Mutating a minibinder against an alphaproteobacterial cupin domain-containing protein

Target, a cupin domain-containing protein from Alphaproteobacteria: MVEFFPRGTLNILIRSINQLKEKKLEKIIVGHVDEGEWEQKKEHGNFRWKYLTDSTKFNSHGLSCGVLVLPYGEELELHHHVPQEIYLIRKGEGHLLRHDGEPEYVREDSFVYIPKNCPHGLRNTGKEDLEILWIFPTDCWEEVEYIFEKS

Starting design, a 93-residue minibinder: DRVAFSFSGFSPSEFVELLRLLFRTLIRERRALRRASGGRRRAAARRVRGALLIFRAVLRAALRRAAASGSFSRRQRAKLAQYSRLYRRILRQ

Modelled complex:
């Protein structure tokens, strides 16, 4: 079917169609976590995150990951989402919040498997930044709809 | 000032892959807008609007094709439904 759109938007469409037609072998990418831009929410101090692998950076499918830094005294509130998730604690220590029991201690090199729709959170109960790697089976973080338990 | 584009030659798999590529562009522009400040925000907002308009047009074309024929597989229809939900969520923001 024929669709109409403003003339100035056509470049986005044509570039994407050209990418669709181009079938090239993808290259292995090596990056370092201390490179690239941090994302931050101003009202939460140094609460920040960084996208490491996702579809906006590479031609990846169903695999995305990043790093979250949770400052001293901060908490990622109890929430759930449809996709399952993995945490790996990279630095610091804290407590995993769960719906089915008391918060559970986590520390450097702890890993957490979070099943689909399973409520979870993360509290920095240490004295330094708590840093995690997250992994989702999605193209990018924005495919994940966060549902917080406070409603 | 508007331009016509025909999707008559697109297969179901090409529609789904095109939507994926357009979604990555939309997300990249939205992240850039979140980071933009001062005089750069208006231009960033225009790019987000453009990416959103294109995504909507392609999604609508894919949905019409899927409704008109049985050529889309169950998995492909699920992807269209997913993109419809993502599109609506982004509009609410």
């Amino acid at each position: 079917m024929v669709e109409f759109f403003p003339r100035g938007t056509l470049n986005i469409l044509i570039r994407s169609i050209n990418q669709l037609k181009e079938k090239k072998l993808e290259k292995i990418i090596v990056g370092h976590v201390d490179e690239g831009e941090w994302e931050q929410k101003k009202e939460h101090g140094n609460f920040r995150w960084k996208y490491l692998t996702d579809s906006t950076k590479f031609n990846s499918h169903g695999l995305s990951c990043g790093v979250l830094v949770l400052p001293y005294g901060e908490e990622l509130e109890l929430h759930h989402h449809v996709p399952q998730e993995i945490y790996l604690i990279r630095k610091g220590e804290g407590h995993l919040l769960r719906h089915d029991g008391e918060p559970e201690y986590v520390r450097e090199d702890s890993f957490v498997y979070i099943p689909k729709n399973c409520p979870h959170g993360l509290r920095n109960t240490g004295k330094e930044d708590l840093e995690i790697l997250w992994i989702f089976p999605t193209d990018c973080w924005e495919e994940v709809e966060y549902i917080f338990e406070k409603s | 000032d508007r331009v016509a584009f025909s999707f008559s030659g697109f297969s179901p798999s090409e529609f789904v892959e095109l939507l994926r590529l357009l979604f990555r562009t939309l997300i990249r522009e939205r992240r850039a807008l979140r980071r933009a400040s001062g005089g750069r925000r208006r231009a960033a907002a225009r790019r987000v609007r453009g990416a959103l308009l294109i995504f909507r047009a392609v999604l609508r074309a894919a949905l019409r094709r899927a409704a008109a024929s049985g050529s889309f597989s169950r998995r492909q229809r699920a992807k269209l439904a997913q993109y419809s939900r993502l599109y609506r969520r982004i509009l609410r923001q």

The site has three parts. The target's N-terminal strand, around E3 to F5, pairs with the binder's short strand through backbone hydrogen bonds. Next to it, a target helix presents I12, L13, I17 and L20, with polar S16 among them, toward the binder's strand, loop and first two helices. Binder helix 1 then runs past the target's S55 to H61 loop into an acidic region that includes target E37, E39, D54 and E142, while binder helix 3 lies near target E143 and E145.

Every structure and outcome here is a computed prediction, and none is a laboratory measurement. Mutations are in the binder, and each mutant is compared with the parent, the best design so far.

Mutant 1. Once A4P is made, the predicted interaction with the target stays about as it is in the parent. Position 4 lies in the binder's strand, and proline rests against target F4 just as alanine does. Proline has no backbone NH to donate, but the strand pairs through binder V3 and F5 on either side, which probably explains the tolerance. The starting design remains the parent.

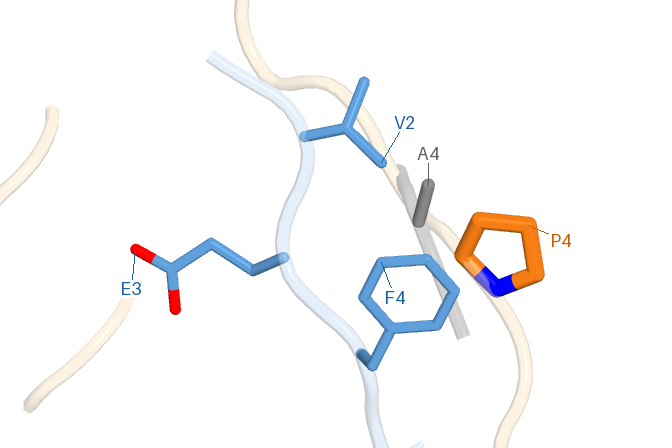
A4P beside target V2, E3 and F4, with the old side chain in gray, the new one in orange and target residues in blue. Here and below, any dashes link polar atoms that lie close in one sampled model; the discussion ignores those that don't recur across predictions.

Mutant 2. The pair L18E+R31K is predicted to underperform the parent by a wide margin. In helix 1, L18 lies against target S16 and I17; glutamate hydrogen bonds to S16 but leaves I17, placing a charge beside a largely nonpolar surface. Binder R31 forms salt bridges with target D54 and E142, hydrogen bonds to T56 and leans on Y51. Lysine gives up all of these and pairs with target E39, suggesting that positive charge alone cannot replace arginine's branched guanidinium group. Either mutation could account for the decline, and neither is kept.

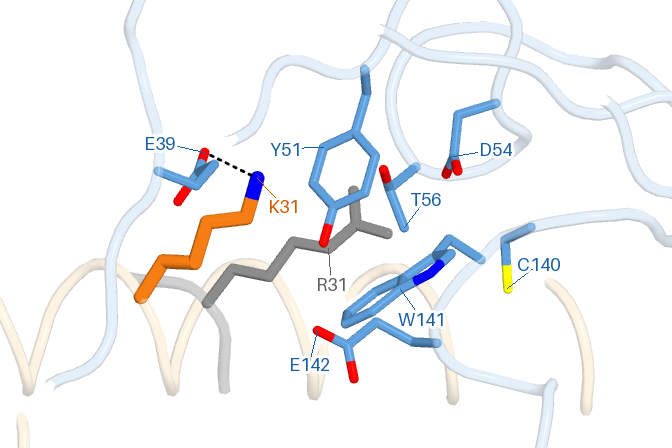
R31K among target E39, Y51, D54, T56 and E142.

Mutant 3. Predicted outcome of A4M+F5M: the complex is about as stable as before. In the binder's strand, M4 reaches target V2 as well as F4. Binder M5 keeps the backbone pairing with target E3 and still touches target F5 and L13, but loses I17. A flexible hydrophobic side chain seems an adequate substitute for the ring, at least in this combination. The parent stays.

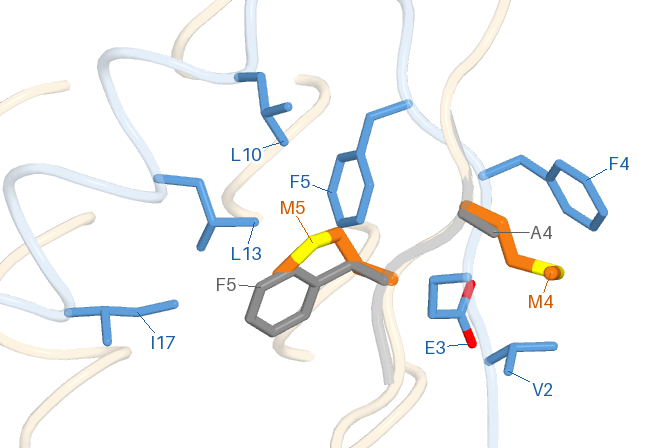
A4M+F5M with target V2 to F5, L10, L13 and I17.

Mutant 4. With A4E in place, the modelled interaction is essentially preserved. Glutamate lies along target V2 and F4 without forming a salt bridge. Alanine, proline, methionine and glutamate all give similar results here, so this strand position appears to ask little of its side chain. A4E is not carried forward.

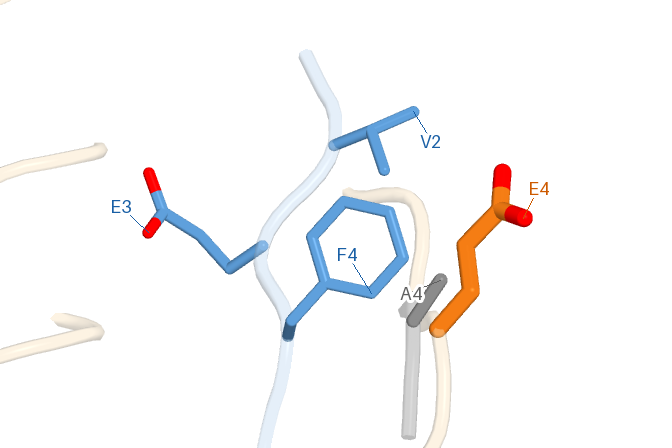
A4E next to target V2, E3 and F4.

Mutant 5. Substitutions R47G+L86V roughly match the parent in the prediction. R47, in helix 2, only grazes target I12, and glycine makes no lasting contact. In helix 3, the shorter valine draws back from target E143, while binder F23 and K79 pick up contacts with that glutamate. The original contacts may be peripheral, or the new ones may compensate. The parent is unchanged.

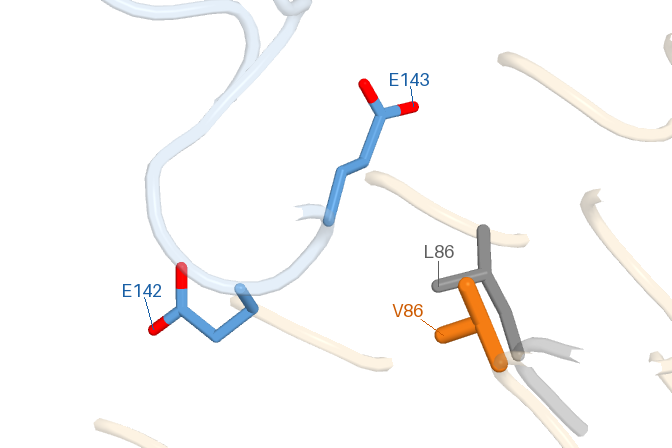
L86V near target E142 and E143.

Mutant 6. Outcome of L22F+R47L: the computed stability of the complex hardly moves. Binder L22, in helix 1, touches target S16, and the larger phenylalanine extends to I12 and L13 too. Binder L47 finds no steady partner. Elsewhere, binder E14 and E17 slip off target L20, and binder F7 loses its backbone bond to target M1, so gains and losses may cancel. Neither mutation is retained.

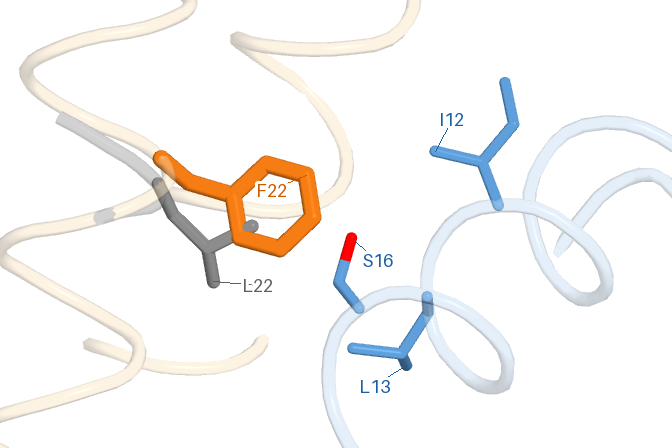
L22F with target I12, L13 and S16.

Mutant 7. Once F7N is made, the predicted interaction remains on a level with the parent's. F7, in the loop after the binder's strand, contacts target E3 and L13 and shares a backbone hydrogen bond with target M1. Asparagine merely brushes M1. Fresh contacts, including binder V3 against target F5 and binder F10 against target L20, may help absorb the loss of the ring. The parent keeps F7.

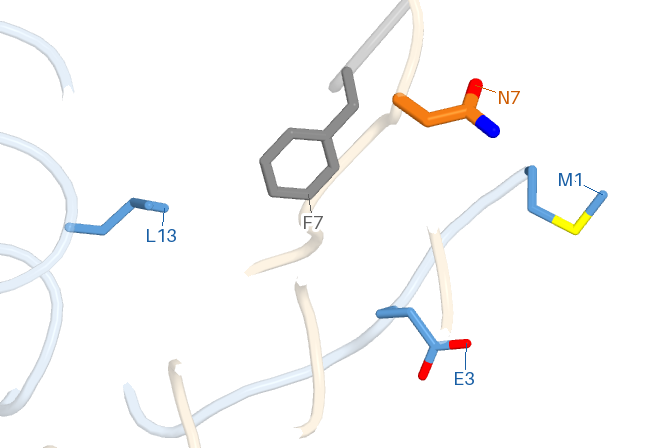
F7N alongside target M1, E3 and L13.

Mutant 8. Substitution R89H is predicted to stand about even with the parent. From helix 3, arginine hydrogen bonds to the backbone of target E142 and lies against E145. The shorter histidine has only a glancing contact with E145, which suggests that the arginine's hold here adds little. The mutation is set aside.

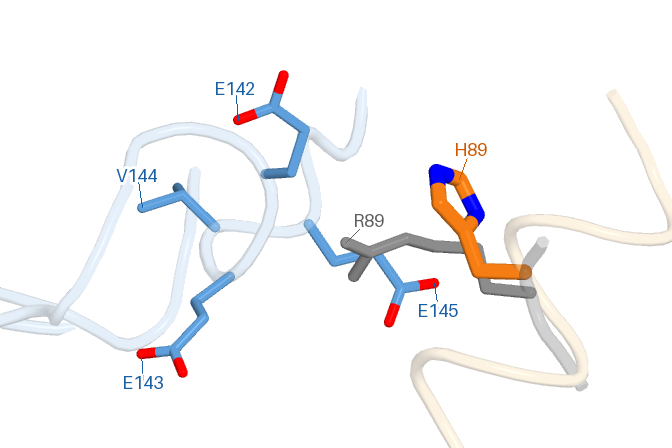
R89H beside target E142 to E145.

Mutant 9. Outcome of R2L: the modelled complex is no more or less stable to any clear degree. At the start of the binder's strand, arginine hydrogen bonds to the backbone of target F4 and touches target F5. Leucine instead settles against target F4 and P6, apparently an even trade of polar for nonpolar contact. The parent carries on.

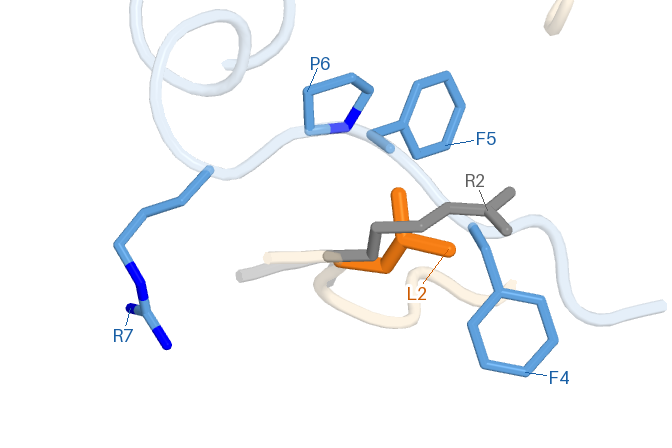
R2L with target F4, F5, P6 and R7.

Mutant 10. After L18M+Q82N, the interaction is expected to be much the same as the parent's. Methionine keeps leucine's contacts with target S16 and I17, consistent with a hydrophobic side chain of similar size fitting this spot. Binder Q82, in helix 3, scarcely reaches target E143, so little is lost when asparagine falls short of it. Neither mutation is adopted.

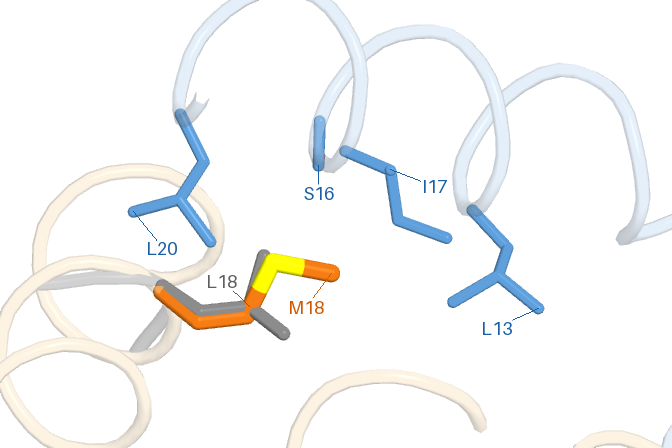
L18M against target L13, S16, I17 and L20.

Mutant 11. The pair T25I+R35E underperforms the parent in the prediction. Both positions are in helix 1. Residue 25 only skims target I12 and S16, whether as threonine or isoleucine. Binder R35 forms salt bridges with target E37 and E39, and glutamate replaces them with a negative charge close to E39. Charge reversal is the likelier cause, although it is not tested alone. Both mutations are dropped.

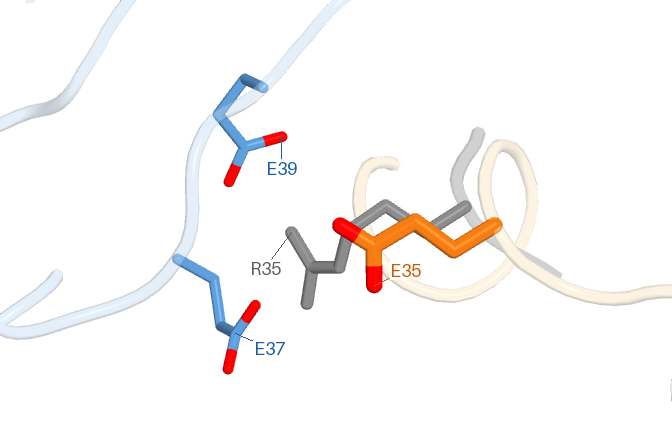
R35E near target E37 and E39.

Mutant 12. Predicted outcome of R24A: it stabilizes the complex. Midway along helix 1, arginine lies against target S55 and hydrogen bonds to its backbone. Alanine keeps the contact without the hydrogen bond, and neighboring binder F23 now meets target C140. One reading is that a small, helix-favoring residue lets the helix sit more comfortably against the target's loops, outweighing the lost bond. The R24A mutant becomes the parent.

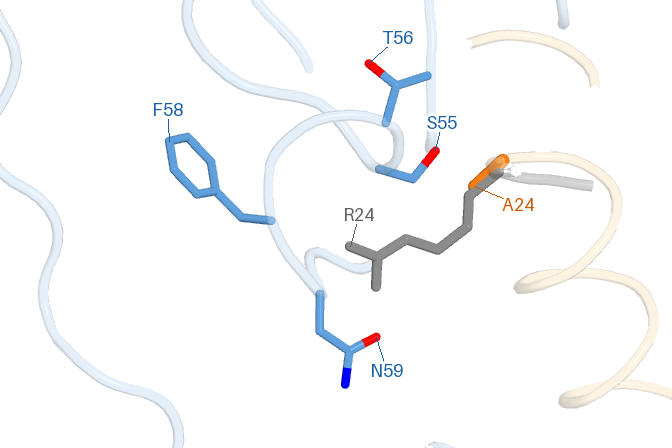
R24A with target S55, T56, F58 and N59.

Mutant 13. Once I27Y+R31Y is made, the predicted interaction is undermined. In helix 1, Y27 retains isoleucine's contacts with target T56 and E142 and adds a hydrogen bond to E39. Binder Y31 turns to target E37 and E39, abandoning the arginine's network with Y51, D54, T56 and E142. Binder R35 also loses its salt bridge to target E39. Neutral hydrogen bonds seem a poor exchange for salt bridges in this acidic region, though the effects of the two tyrosines cannot be separated. The parent remains R24A.

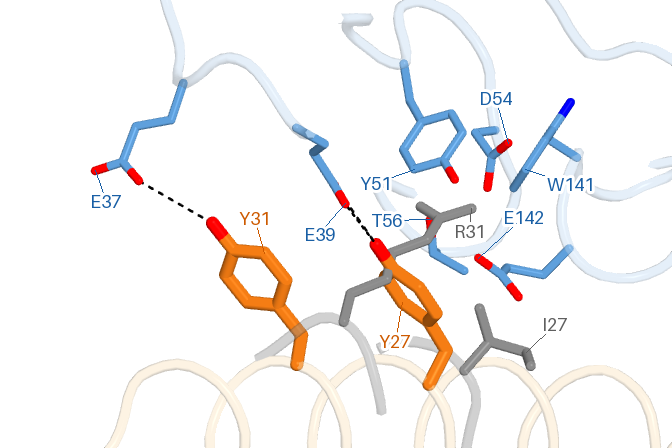
I27Y+R31Y among target E37, E39, Y51, D54, T56 and E142.

Mutant 14. Substitutions S8D+A81R are computed to perform about as well as the parent. In the binder's loop, aspartate turns serine's faint contact with target M1 into a hydrogen bond to its backbone. Position 81, in helix 3, stays clear of the target before and after. A bond to a chain end, which is often mobile and wet, may be worth little. Neither mutation goes forward.

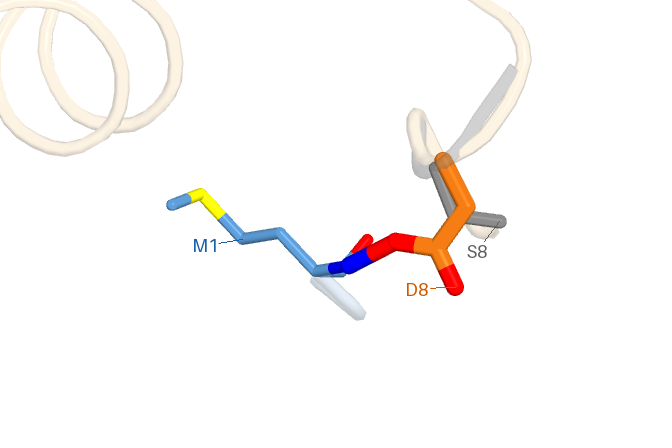
S8D beside target M1.

Mutant 15. Outcome of R31L: it destabilizes the predicted complex. Leucine still touches target Y51 and also meets E39, but it cannot form the salt bridges to target D54 and E142 or the hydrogen bond to T56. Added contacts from binder F7 and F23 do not make up the difference. This single mutation isolates position 31 and, together with the lysine and tyrosine mutants, suggests that the site needs arginine's combination of reach, charge and hydrogen bond donors. R31 stays.

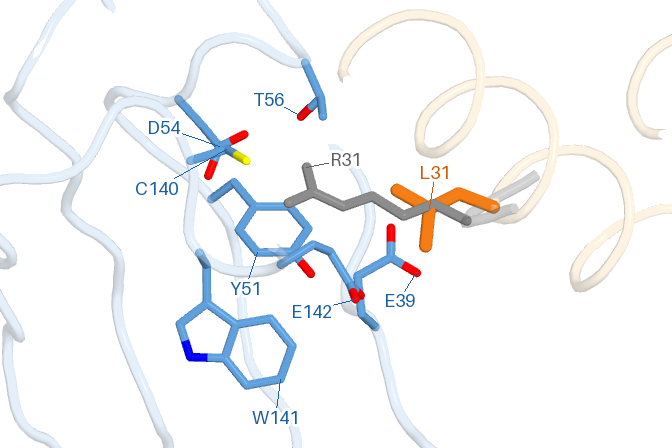
R31L with target E39, Y51, D54, T56 and E142.

Mutant 16. With A4P+L22D in place, the predicted interaction is strengthened. Proline again rests on target F4. In helix 1, aspartate replaces leucine's nonpolar contact with a hydrogen bond to target S16, a natural partner for a carboxylate. Nearby, binder F5, F7 and I54 gain contacts with target L10, L13 and I12, respectively, while binder F7 loses its backbone bond to target M1 and binder A61 leaves target M1 and E3. Since A4P alone makes little difference in the starting design, L22D is the likelier source of the gain, but it is not tested separately. Both mutations join R24A in the new parent.

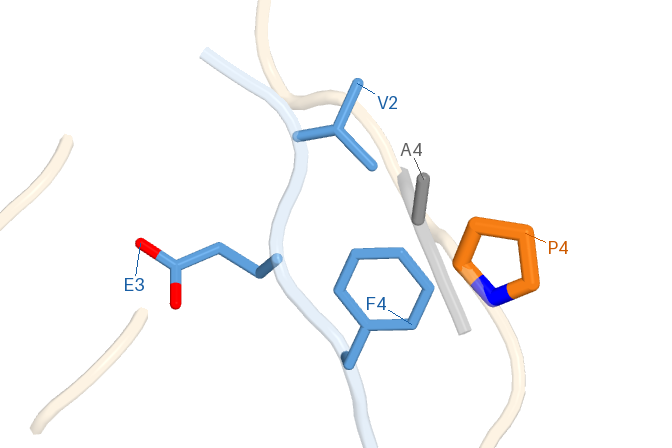
A4P alongside target V2, E3 and F4.

Mutant 17. The pair L18M+R64V is predicted to fall short of the parent. Methionine preserves leucine's contacts with target S16, I17 and L20 and adds L13. In helix 2, valine gives up the salt bridge from binder R64 to target E3 and touches target M1 instead. L18M is tolerated in mutant 10, so the lost salt bridge is the more plausible cause, although the parent has changed since then. Neither mutation is kept.

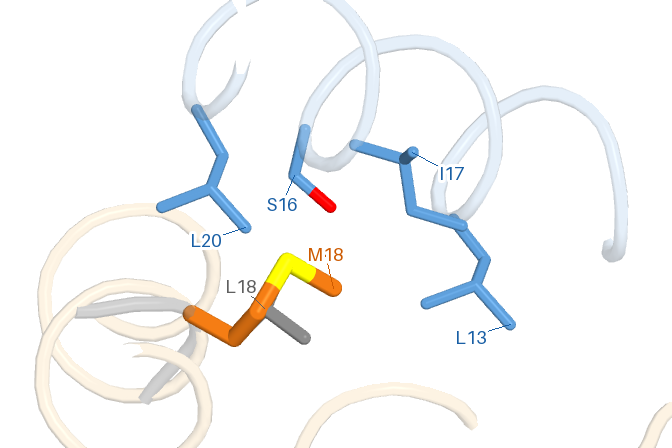
L18M with target L13, S16, I17 and L20.

The best design overall is mutant 16, which carries A4P+L22D+R24A. It is predicted to be far better than the starting design, and its interface is modelled with confidence.

Final sequence: DRVPFSFSGFSPSEFVELLRLDFATLIRERRALRRASGGRRRAAARRVRGALLIFRAVLRAALRRAAASGSFSRRQRAKLAQYSRLYRRILRQ

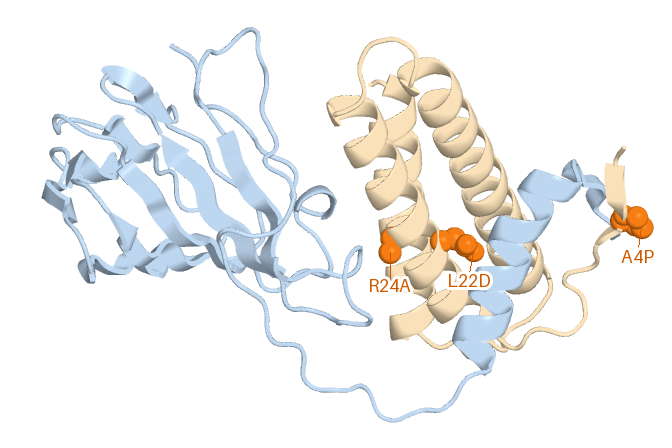
The whole final complex, with the target in pale blue, the binder in pale orange and the side chains of A4P+L22D+R24A as orange spheres.

The predictions favor a binder that meets the target's acidic residues with well-placed arginines. The clearest case is binder R31, which links target Y51, D54, T56 and E142. Paired mutations give more tentative support to binder R35 near target E37 and E39, and to binder R64 opposite target E3. Facing target S55, small alanine is favored over arginine at binder position 24.

Along the target's helix, the favored design has hydrophobic side chains at binder positions 5, 18, 21 and 54, with an aspartate at 22 that hydrogen bonds to target S16. Binder V3 and F5 hold the strand pairing through their backbones. Binder positions 2, 4, 7, 47, 86 and 89 tolerate the replacements tried, and extra contact alone, as with phenylalanine at 22, does not ensure a predicted gain.

The predictions argue against replacing binder R31, even with lysine. With less certainty, they also argue against an acidic residue at binder position 35, a glutamate in the hydrophobic contact at 18, and the loss of the salt bridge at 64.